# Fitting a minibinder to a bacterial STAS/SEC14 domain-containing protein

Let's begin with the surface the binder covers. Our target, a bacterial STAS/SEC14 domain-containing protein, presents a mostly helical face, where hydrophobic side chains mingle with acidic and basic ones beside a proline-bearing loop.

Here is the target: MGKVAEPVAAYVRAPSFDELLKYVSQLNLPELDQFVFRVIALRARRRAPNLSKTETELLMRINQGPPPDIQQRFRKLNSKRKAEKITPDEHQELLALIDRIEQFDVERVKYLAELANLRGTSLKALMKELDIRPPAMA

And here is our starting design, a three-helix minibinder of 70 residues: MSFSEYMKENAISGFLELYEEYKDSDNKEDALEYYMELQLAEFASDDSEETYKEYRKEGKELVDKILKLL

Structure prediction before any mutation:
Amino acid sequence: MGKVAEPVAAYVRAPSFDELLKYVSQLNLPELDQFVFRVIALRARRRAPNLSKTETELLMRINQGPPPDIQQRFRKLNSKRKAEKITPDEHQELLALIDRIEQFDVERVKYLAELANLRGTSLKALMKELDIRPPAMA
Amino acid sequence: MSFSEYMKENAISGFLELYEEYKDSDNKEDALEYYMELQLAEFASDDSEETYKEYRKEGKELVDKILKLL
Repeated sequence: MGKVAEPVAAYVRAPSFDELLKYVSQLNLPELDQFVFRVIALRARRRAPNLSKTETELLMRINQGPPPDIQQRFRKLNSKRKAEKITPDEHQELLALIDRIEQFDVERVKYLAELANLRGTSLKALMKELDIRPPAMA
Repeated sequence: MSFSEYMKENAISGFLELYEEYKDSDNKEDALEYYMELQLAEFASDDSEETYKEYRKEGKELVDKILKLL
């Protein structure tokens, strides 16, 4: 009974865990650090499928400043609160602005971390590469 | 109010959210410090450079203190 074997798709033989450890153990410390960050990035992508955003979209969001109208209103009301001249209605508005600024700042940190994972670098290294600095430190 | 008081009363939720997201990451401290720096830039936008530096020291000390508690 002569059946022709169906064409088998080319399979890349996966190395065993021991084979992987052998190669990883030969890395010098900088290479090992880079490998660890890339593994962490791989795990993060598998855990968070919504990280499908392109690097271009991440860069746009990272470079986007807080909305200027929200920043200006926050600065005005925050200055009034520091001077103890804020009214109760203004204080309520300030608390809402604070919540929005907090959410924006949290999202920016997450976008930076997401981009660092995509590039296989640390957050510190990415911020240096992009020249992102605290305003007073520039 | 001091910047430390501002962080504790007005910005703690974002800090804790980032801590939970990154607590098992090598990026934990950098993420939290950068969040503090962003909040500082907003809080102290109308203050002198000297006052800004004083607030920054407060912020770094607060971040370190909270990380020891967590």

Every structure and binding outcome here is computed, not measured. Each mutant is compared with the best design so far, which we'll call the parent. Residues numbered above 70 are the target's, and the rest are the binder's.

## 1. Positions 27 and 35

Aspartate in place of Asn27, with phenylalanine in place of Tyr35, is likely an improvement in predicted binding. Both sit in helix 2. Asp27 keeps the hydrogen bond to the backbone of target Leu123 and adds contact with Ser122. Phe35 lies against Glu102, Asp105 and Val106 just as tyrosine does, so the hydroxyl seems dispensable. We can't divide the credit, and both edits go forward.

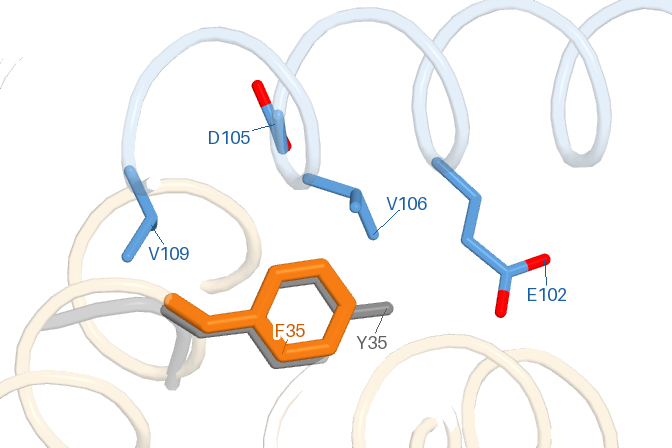
Phenylalanine (orange) stands in place of Tyr35 (gray) beside target Glu102, Asp105, Val106 and Val109 (blue). Each close-up shows one of several predicted models, with close polar atoms joined by dashes; the description keeps to bonds found in a majority of the models.

## 2. Positions 12, 45 and 70

With methionine in place of Ile12, proline in place of Ser45 and isoleucine in place of Leu70, modelled binding probably deteriorates. Positions 12 and 70 hardly engage the target before or after. In the loop, Pro45 gives up most of serine's contact with target Arg75, perhaps by constraining the backbone. We keep the parent.

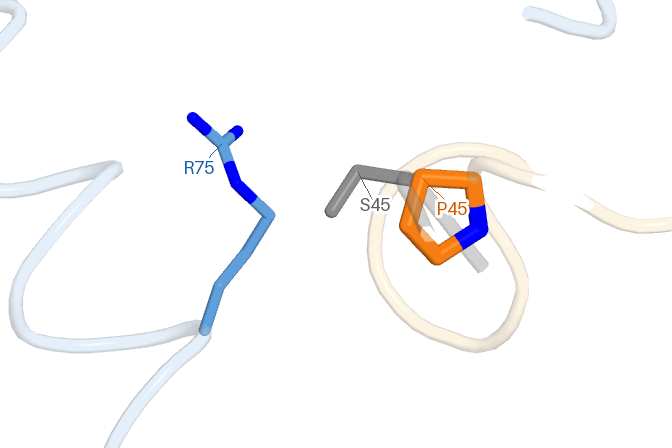
Proline in place of Ser45 appears with target Arg75.

## 3. Positions 9 and 43

Should we put phenylalanine in place of Glu9 and leucine in place of Phe43, recognition is predicted to deteriorate sharply. Position 9 is peripheral. Phe43, late in helix 2, rests against target Lys82 while its backbone hydrogen-bonds to Asn78 and Lys82. Leucine instead meets Phe74, Ile98 and Ile101, and neighbouring Glu42 loses its salt bridge to target Arg75, suggesting that the helix end shifts.

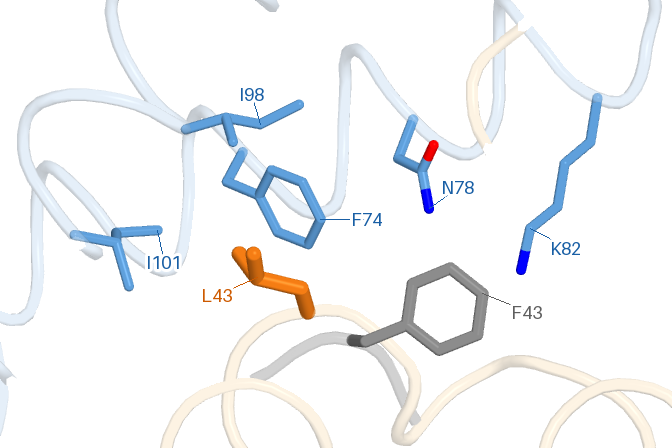
Leucine in place of Phe43 is shown among target Phe74, Asn78, Lys82, Ile98 and Ile101.

## 4. Positions 30 and 43

Tyrosine in place of Asp30, with histidine in place of Phe43, is likely a major setback for predicted binding. In the parent, these residues hold opposite ends of helix 2 against the target, Asp30 at Leu123 and Lys124, and Phe43 at Asn78 and Lys82. The mutant cannot be placed reliably, so we have no new contacts to interpret.

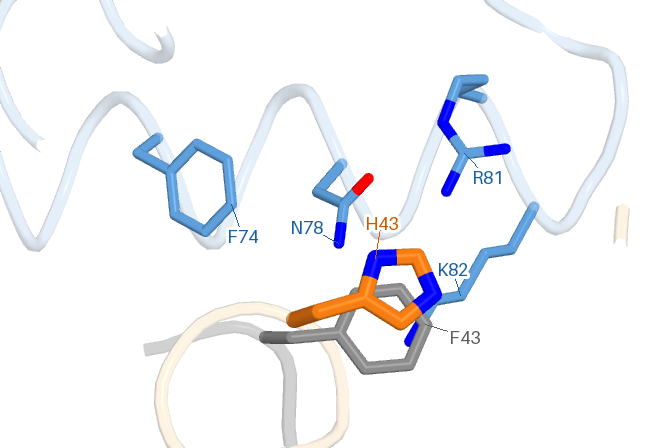
Histidine in place of Phe43 is drawn with target Phe74, Asn78, Arg81 and Lys82.

## 5. Positions 13, 21 and 22

With asparagine in place of Ser13, glutamine in place of Glu21 and methionine in place of Tyr22, computed binding probably weakens. Along helix 1, Asn13 loses serine's hydrogen bond to target Glu102. Gln21 still meets Lys110, while Met22 keeps Ala113 but lets Lys110 go. Either loss could matter.

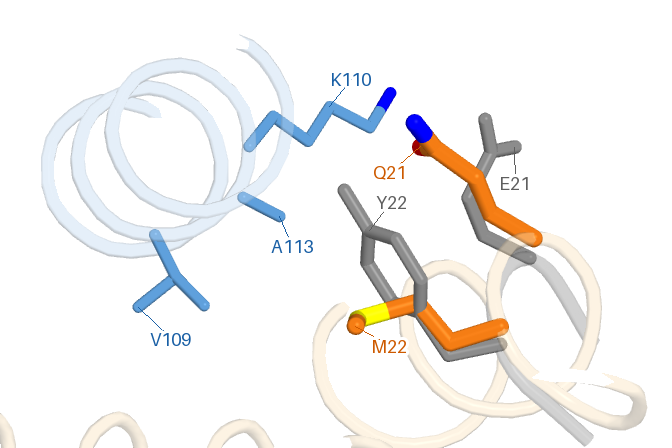
Methionine in place of Tyr22 and glutamine in place of Glu21 appear with target Val109, Lys110 and Ala113.

## 6. Positions 37 and 44

Should we put aspartate in place of Glu37 and leucine in place of Ala44, recognition is expected to fall steeply. The local contacts don't explain it: position 37 still meets target Pro134, and 44 still grazes Lys82. Losses appear elsewhere, including the hydrogen bond from Glu42 to target Gln71.

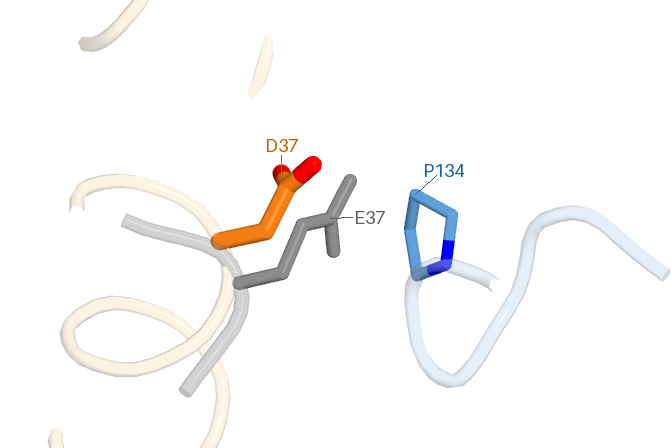
Aspartate in place of Glu37 is shown with target Pro134.

## 7. Positions 30, 39 and 43

Glutamate in place of Asp30, methionine in place of Gln39 and valine in place of Phe43 are likely a large setback for modelled binding. Glu30 keeps the same neighbours. Met39 touches target Glu102 and Asp105 but cannot donate glutamine's hydrogen bond to Asp105. Val43 keeps the backbone bond to Asn78, yet trades Lys82 for Phe74. The lost polar links are plausible causes.

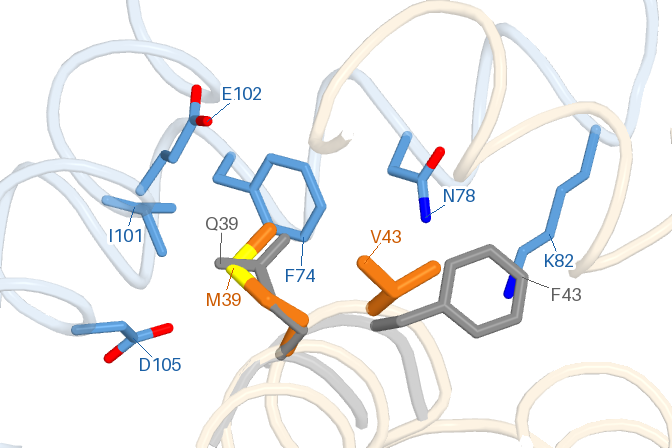
Valine in place of Phe43 and methionine in place of Gln39 appear with target Phe74, Asn78, Lys82, Glu102 and Asp105.

## 8. Positions 18, 30 and 41

With phenylalanine in place of Leu18, glutamate in place of Asp30 and tyrosine in place of Ala41, predicted binding probably deteriorates badly. The parent's Leu18 nestles among target Val106, Val109 and Lys110, where a rigid ring may not fit. That remains a guess, because no trustworthy complex emerges.

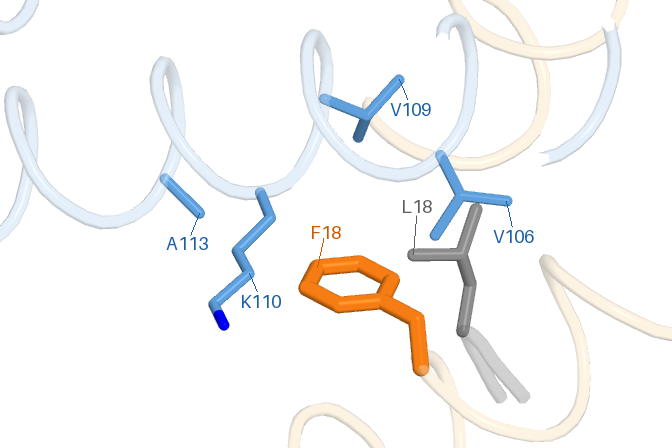
Phenylalanine in place of Leu18 is drawn with target Val106, Val109, Lys110 and Ala113.

## 9. Positions 13, 31 and 39

Should we put arginine in place of Ser13, tryptophan in place of Ala31 and isoleucine in place of Gln39, recognition is predicted to suffer greatly. Arg13 gains a salt bridge to target Asp99, and Trp31 reaches Val109, Leu112, Ala113 and Leu123, far beyond alanine. But the hydrogen bonds to Glu102 and Asp105 disappear, and the bulky ring may wedge the helices apart. Added contact need not mean a better fit.

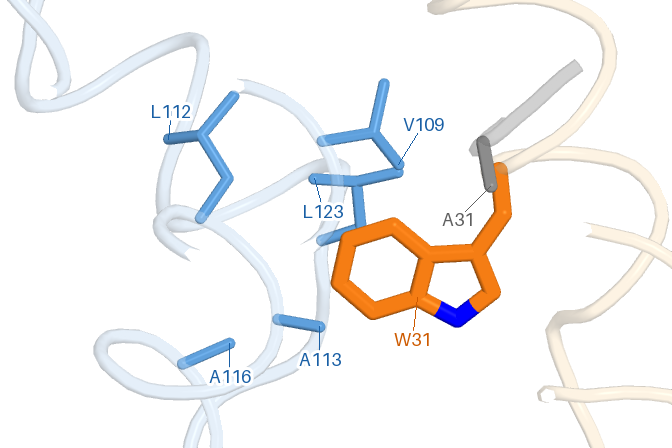
Tryptophan in place of Ala31 is shown among target Val109, Leu112, Ala113 and Leu123.

## 10. Positions 34 and 39

Phenylalanine in place of Tyr34, with tyrosine in place of Gln39, is likely a severe setback for computed binding. Phe34 keeps target Leu112, Met127 and Ile132 and adds Val109. Tyr39 hydrogen-bonds to Glu102 rather than Asp105, while Glu42 loses target Gln71 and Arg75. The contacts cast more suspicion on position 39.

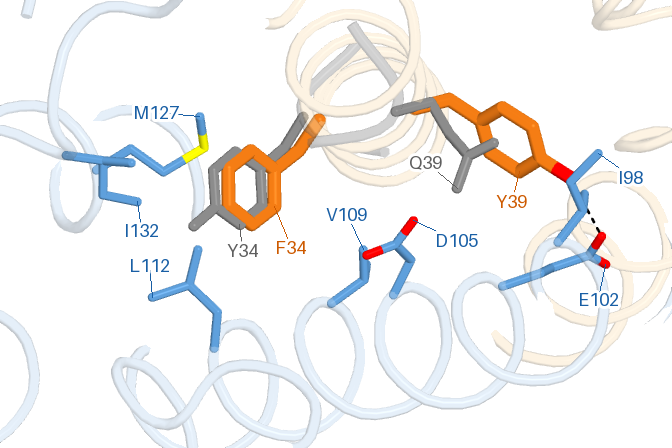
Phenylalanine in place of Tyr34 and tyrosine in place of Gln39 appear with target Glu102, Asp105, Leu112, Met127 and Ile132.

## 11. Positions 30, 35 and 37

With tyrosine in place of Asp30, alanine in place of Phe35 and glutamine in place of Glu37, modelled binding probably drops sharply. No dependable arrangement is found. Alanine removes the ring covering target Glu102, Asp105 and Val106, which could leave a gap. However, mutant 4 also carries Tyr30 and fares similarly, so either edit could be responsible.

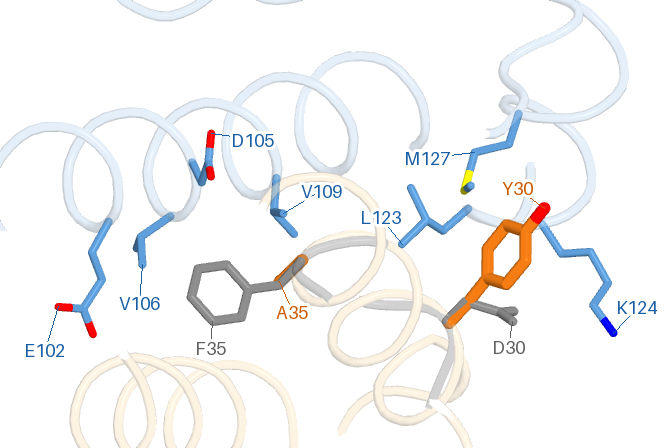
Tyrosine in place of Asp30 and alanine in place of Phe35 are overlaid on the parent's pose, near target Glu102, Asp105, Val106, Leu123 and Lys124.

## 12. Positions 42, 44 and 56

Should we put glutamine in place of Glu42, valine in place of Ala44 and lysine in place of Arg56, recognition is expected to deteriorate greatly. Neutral Gln42 forfeits the salt bridge to target Arg75 and the hydrogen bond to Gln71. In helix 3, Lys56 loses arginine's contact with target Pro134. New backbone hydrogen bonds, Gln42 to Asn78 and Val44 to Lys82, apparently don't compensate.

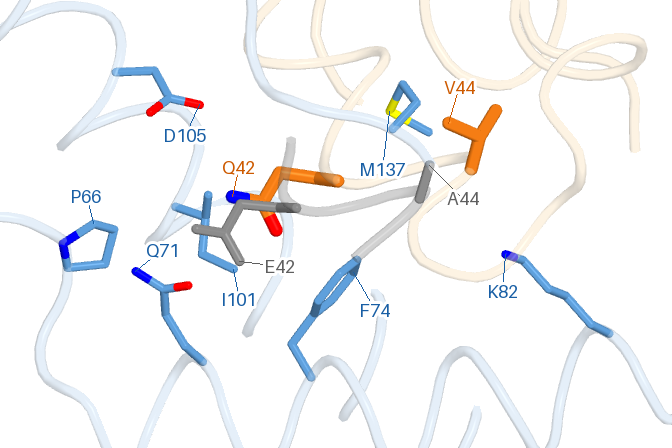
Glutamine in place of Glu42 and valine in place of Ala44 are shown with target Gln71, Phe74, Lys82 and Ile101.

## 13. Positions 31 and 53

Valine in place of Ala31, with phenylalanine in place of Lys53, is likely a wash for predicted binding. Val31 meets target Val109 more fully, and position 53 touches Met137 either way. Elsewhere, a new salt bridge from Glu21 to target Lys110 may offset lost contacts with Val106 and Lys124. The parent is still mutant 1.

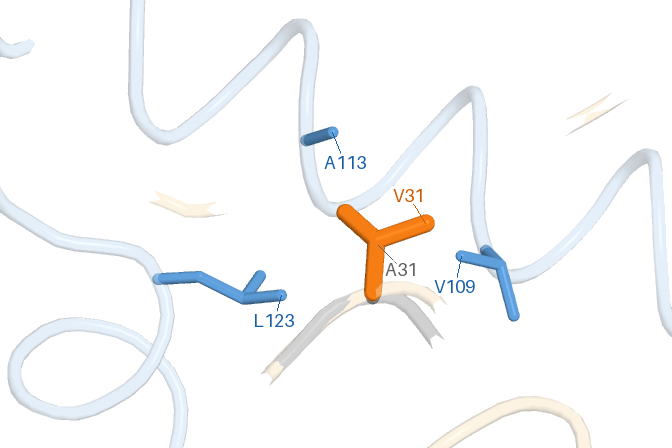
Valine in place of Ala31 appears with target Val109, Ala113 and Leu123.

## 14. Positions 1, 31 and 39

With glutamate in place of Met1, isoleucine in place of Ala31 and histidine in place of Gln39, computed binding probably declines. Glu1 forms a salt bridge with target Arg81, and Ile31 leans on Val109 and Leu123. His39, though, touches Glu102 and abandons the hydrogen bond to Asp105, a loss that may outweigh those gains.

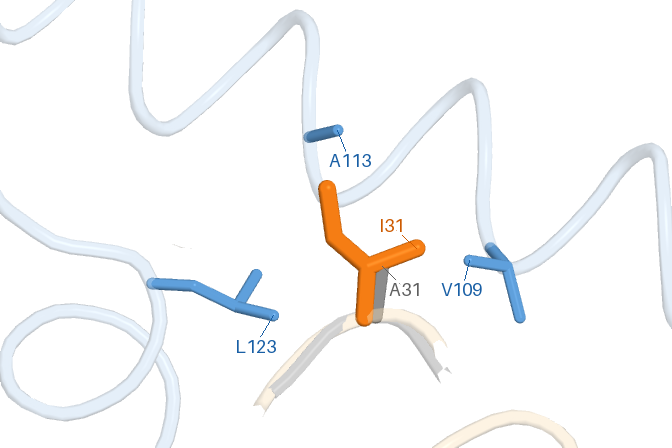
Isoleucine in place of Ala31 is drawn with target Val109, Ala113 and Leu123.

## 15. Positions 11, 21 and 34

Should we put isoleucine in place of Ala11, tyrosine in place of Glu21 and phenylalanine in place of Tyr34, recognition is predicted to improve. Ile11 settles against target Glu102, which alanine only skims, and Tyr21 lies along Lys110. Phe34 adds Val109 to its hydrophobic neighbours, a setting that plausibly suits a ring without a hydroxyl. All three edits go forward, strengthening our suspicion of Tyr39 in mutant 10.

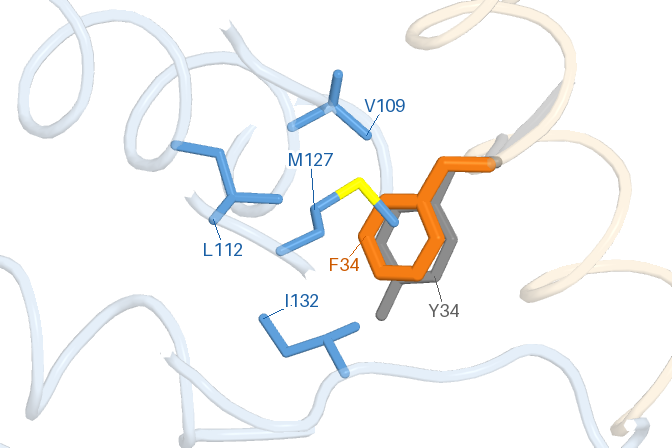
Phenylalanine in place of Tyr34 appears with target Val109, Leu112, Met127 and Ile132, the earlier binder overlaid on this mutant's pose.

## 16. Positions 22, 31 and 38

Phenylalanine in place of Tyr22, glycine in place of Ala31 and methionine in place of Leu38 are likely an improvement in modelled binding. Phe22 keeps target Val109 and Ala113, but loses Leu123 and a hydrogen bond to Val109's backbone. Gly31 remains at the edge of contact, and Met38 keeps leucine's partners, Asp105 and Arg108. Farther off, Tyr6 gains target Phe74. These contacts don't clearly explain the gain, though the helices may settle more comfortably. This becomes the parent.

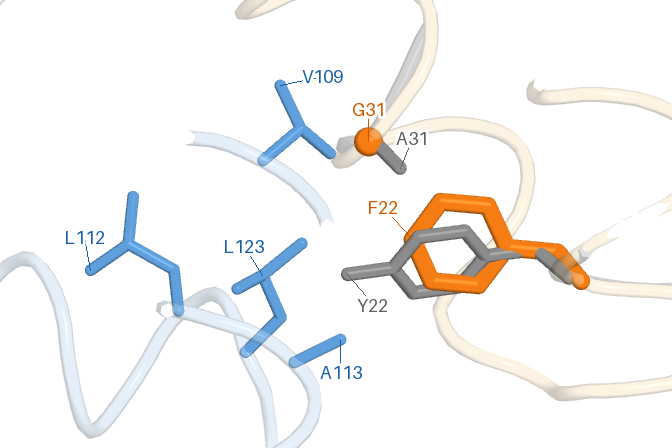
Phenylalanine in place of Tyr22 and glycine in place of Ala31 are shown with target Val109, Leu112, Ala113 and Leu123.

## 17. Positions 18, 39 and 49

With alanine in place of Leu18, phenylalanine in place of Gln39 and aspartate in place of Glu49, predicted binding probably worsens greatly. The complex is too uncertain to read, so we reason from the parent, where Glu49 has no consistent target partner. Ala18 would shed hydrophobic contact with target Val106 and Val109, and Phe39's ring cannot donate a hydrogen bond to Asp105.

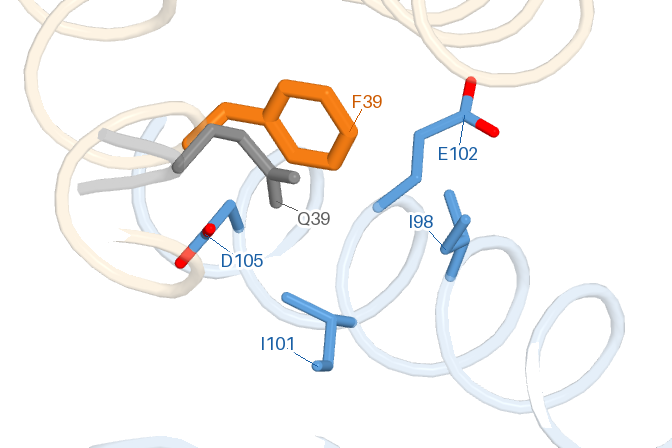
Phenylalanine in place of Gln39 is drawn with target Ile98, Ile101, Glu102 and Asp105.

## 18. Positions 27, 39 and 44

Should we put glutamine in place of Asp27, asparagine in place of Gln39 and arginine in place of Ala44, recognition is expected to deteriorate steeply. Gln27 loses target Ser122 and the hydrogen bond to Leu123's backbone, while Arg44 only brushes Lys82. Asn39 keeps the amide but, one carbon shorter, scarcely reaches Asp105, suggesting that length matters too.

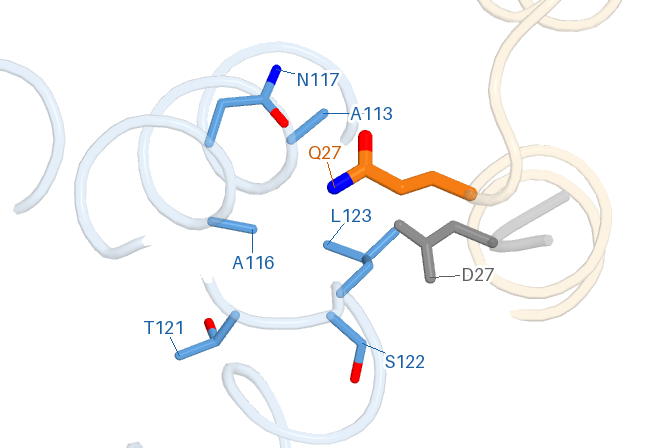
Glutamine in place of Asp27 appears with target Thr121, Ser122 and Leu123.

## What this target wants

The best design is mutant 16, which also carries the edits of mutants 1 and 15. It is predicted to bind far better than the start, with a confidently modelled interface.

Here is its sequence: MSFSEYMKENIISGFLELYEYFKDSDDKEDGLEFFMEMQLAEFASDDSEETYKEYRKEGKELVDKILKLL

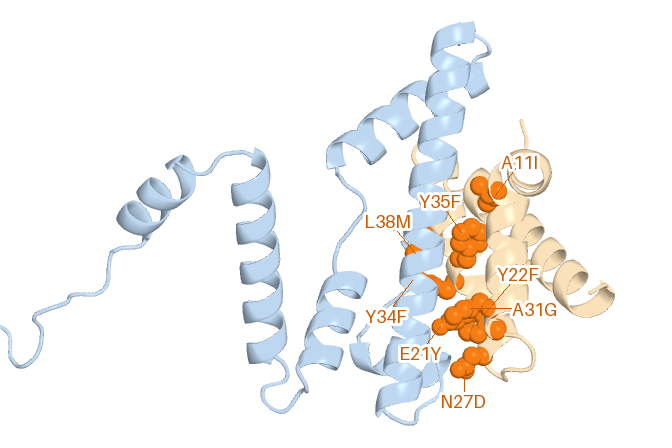
The whole final complex shows the target in pale blue and the binder in pale orange, with side chains that differ from the start as orange spheres.

Because the edits always come in groups, our lessons about single positions are inferences. At the target's acidic patch, the predictions favor well-placed hydrogen-bond donors: Ser13 for Glu102, and especially Gln39 for Asp105, with the Phe35 ring alongside. On the hydrophobic surface around target Val109 and Leu112, they favor Leu18, Phe22 and Phe34. Ile11, Tyr21 and Met38 lay sizeable side chains against the target's charged residues. Position 31 seems best kept small, with valine tolerated.

Around the ends of helix 2, the predictions favor Asp27 at the backbone of target Leu123, Glu42 at Gln71 and Arg75, and Phe43 at Lys82. The unedited Asp46 and Asp47 also pair with that lysine.

They argue against replacing Gln39 or Phe43, neutralizing Glu42, resizing Leu18, stripping the ring from position 35, or putting large aromatics at 30 and 31. Overall, they favor snug hydrophobic contact that leaves the polar anchors in place.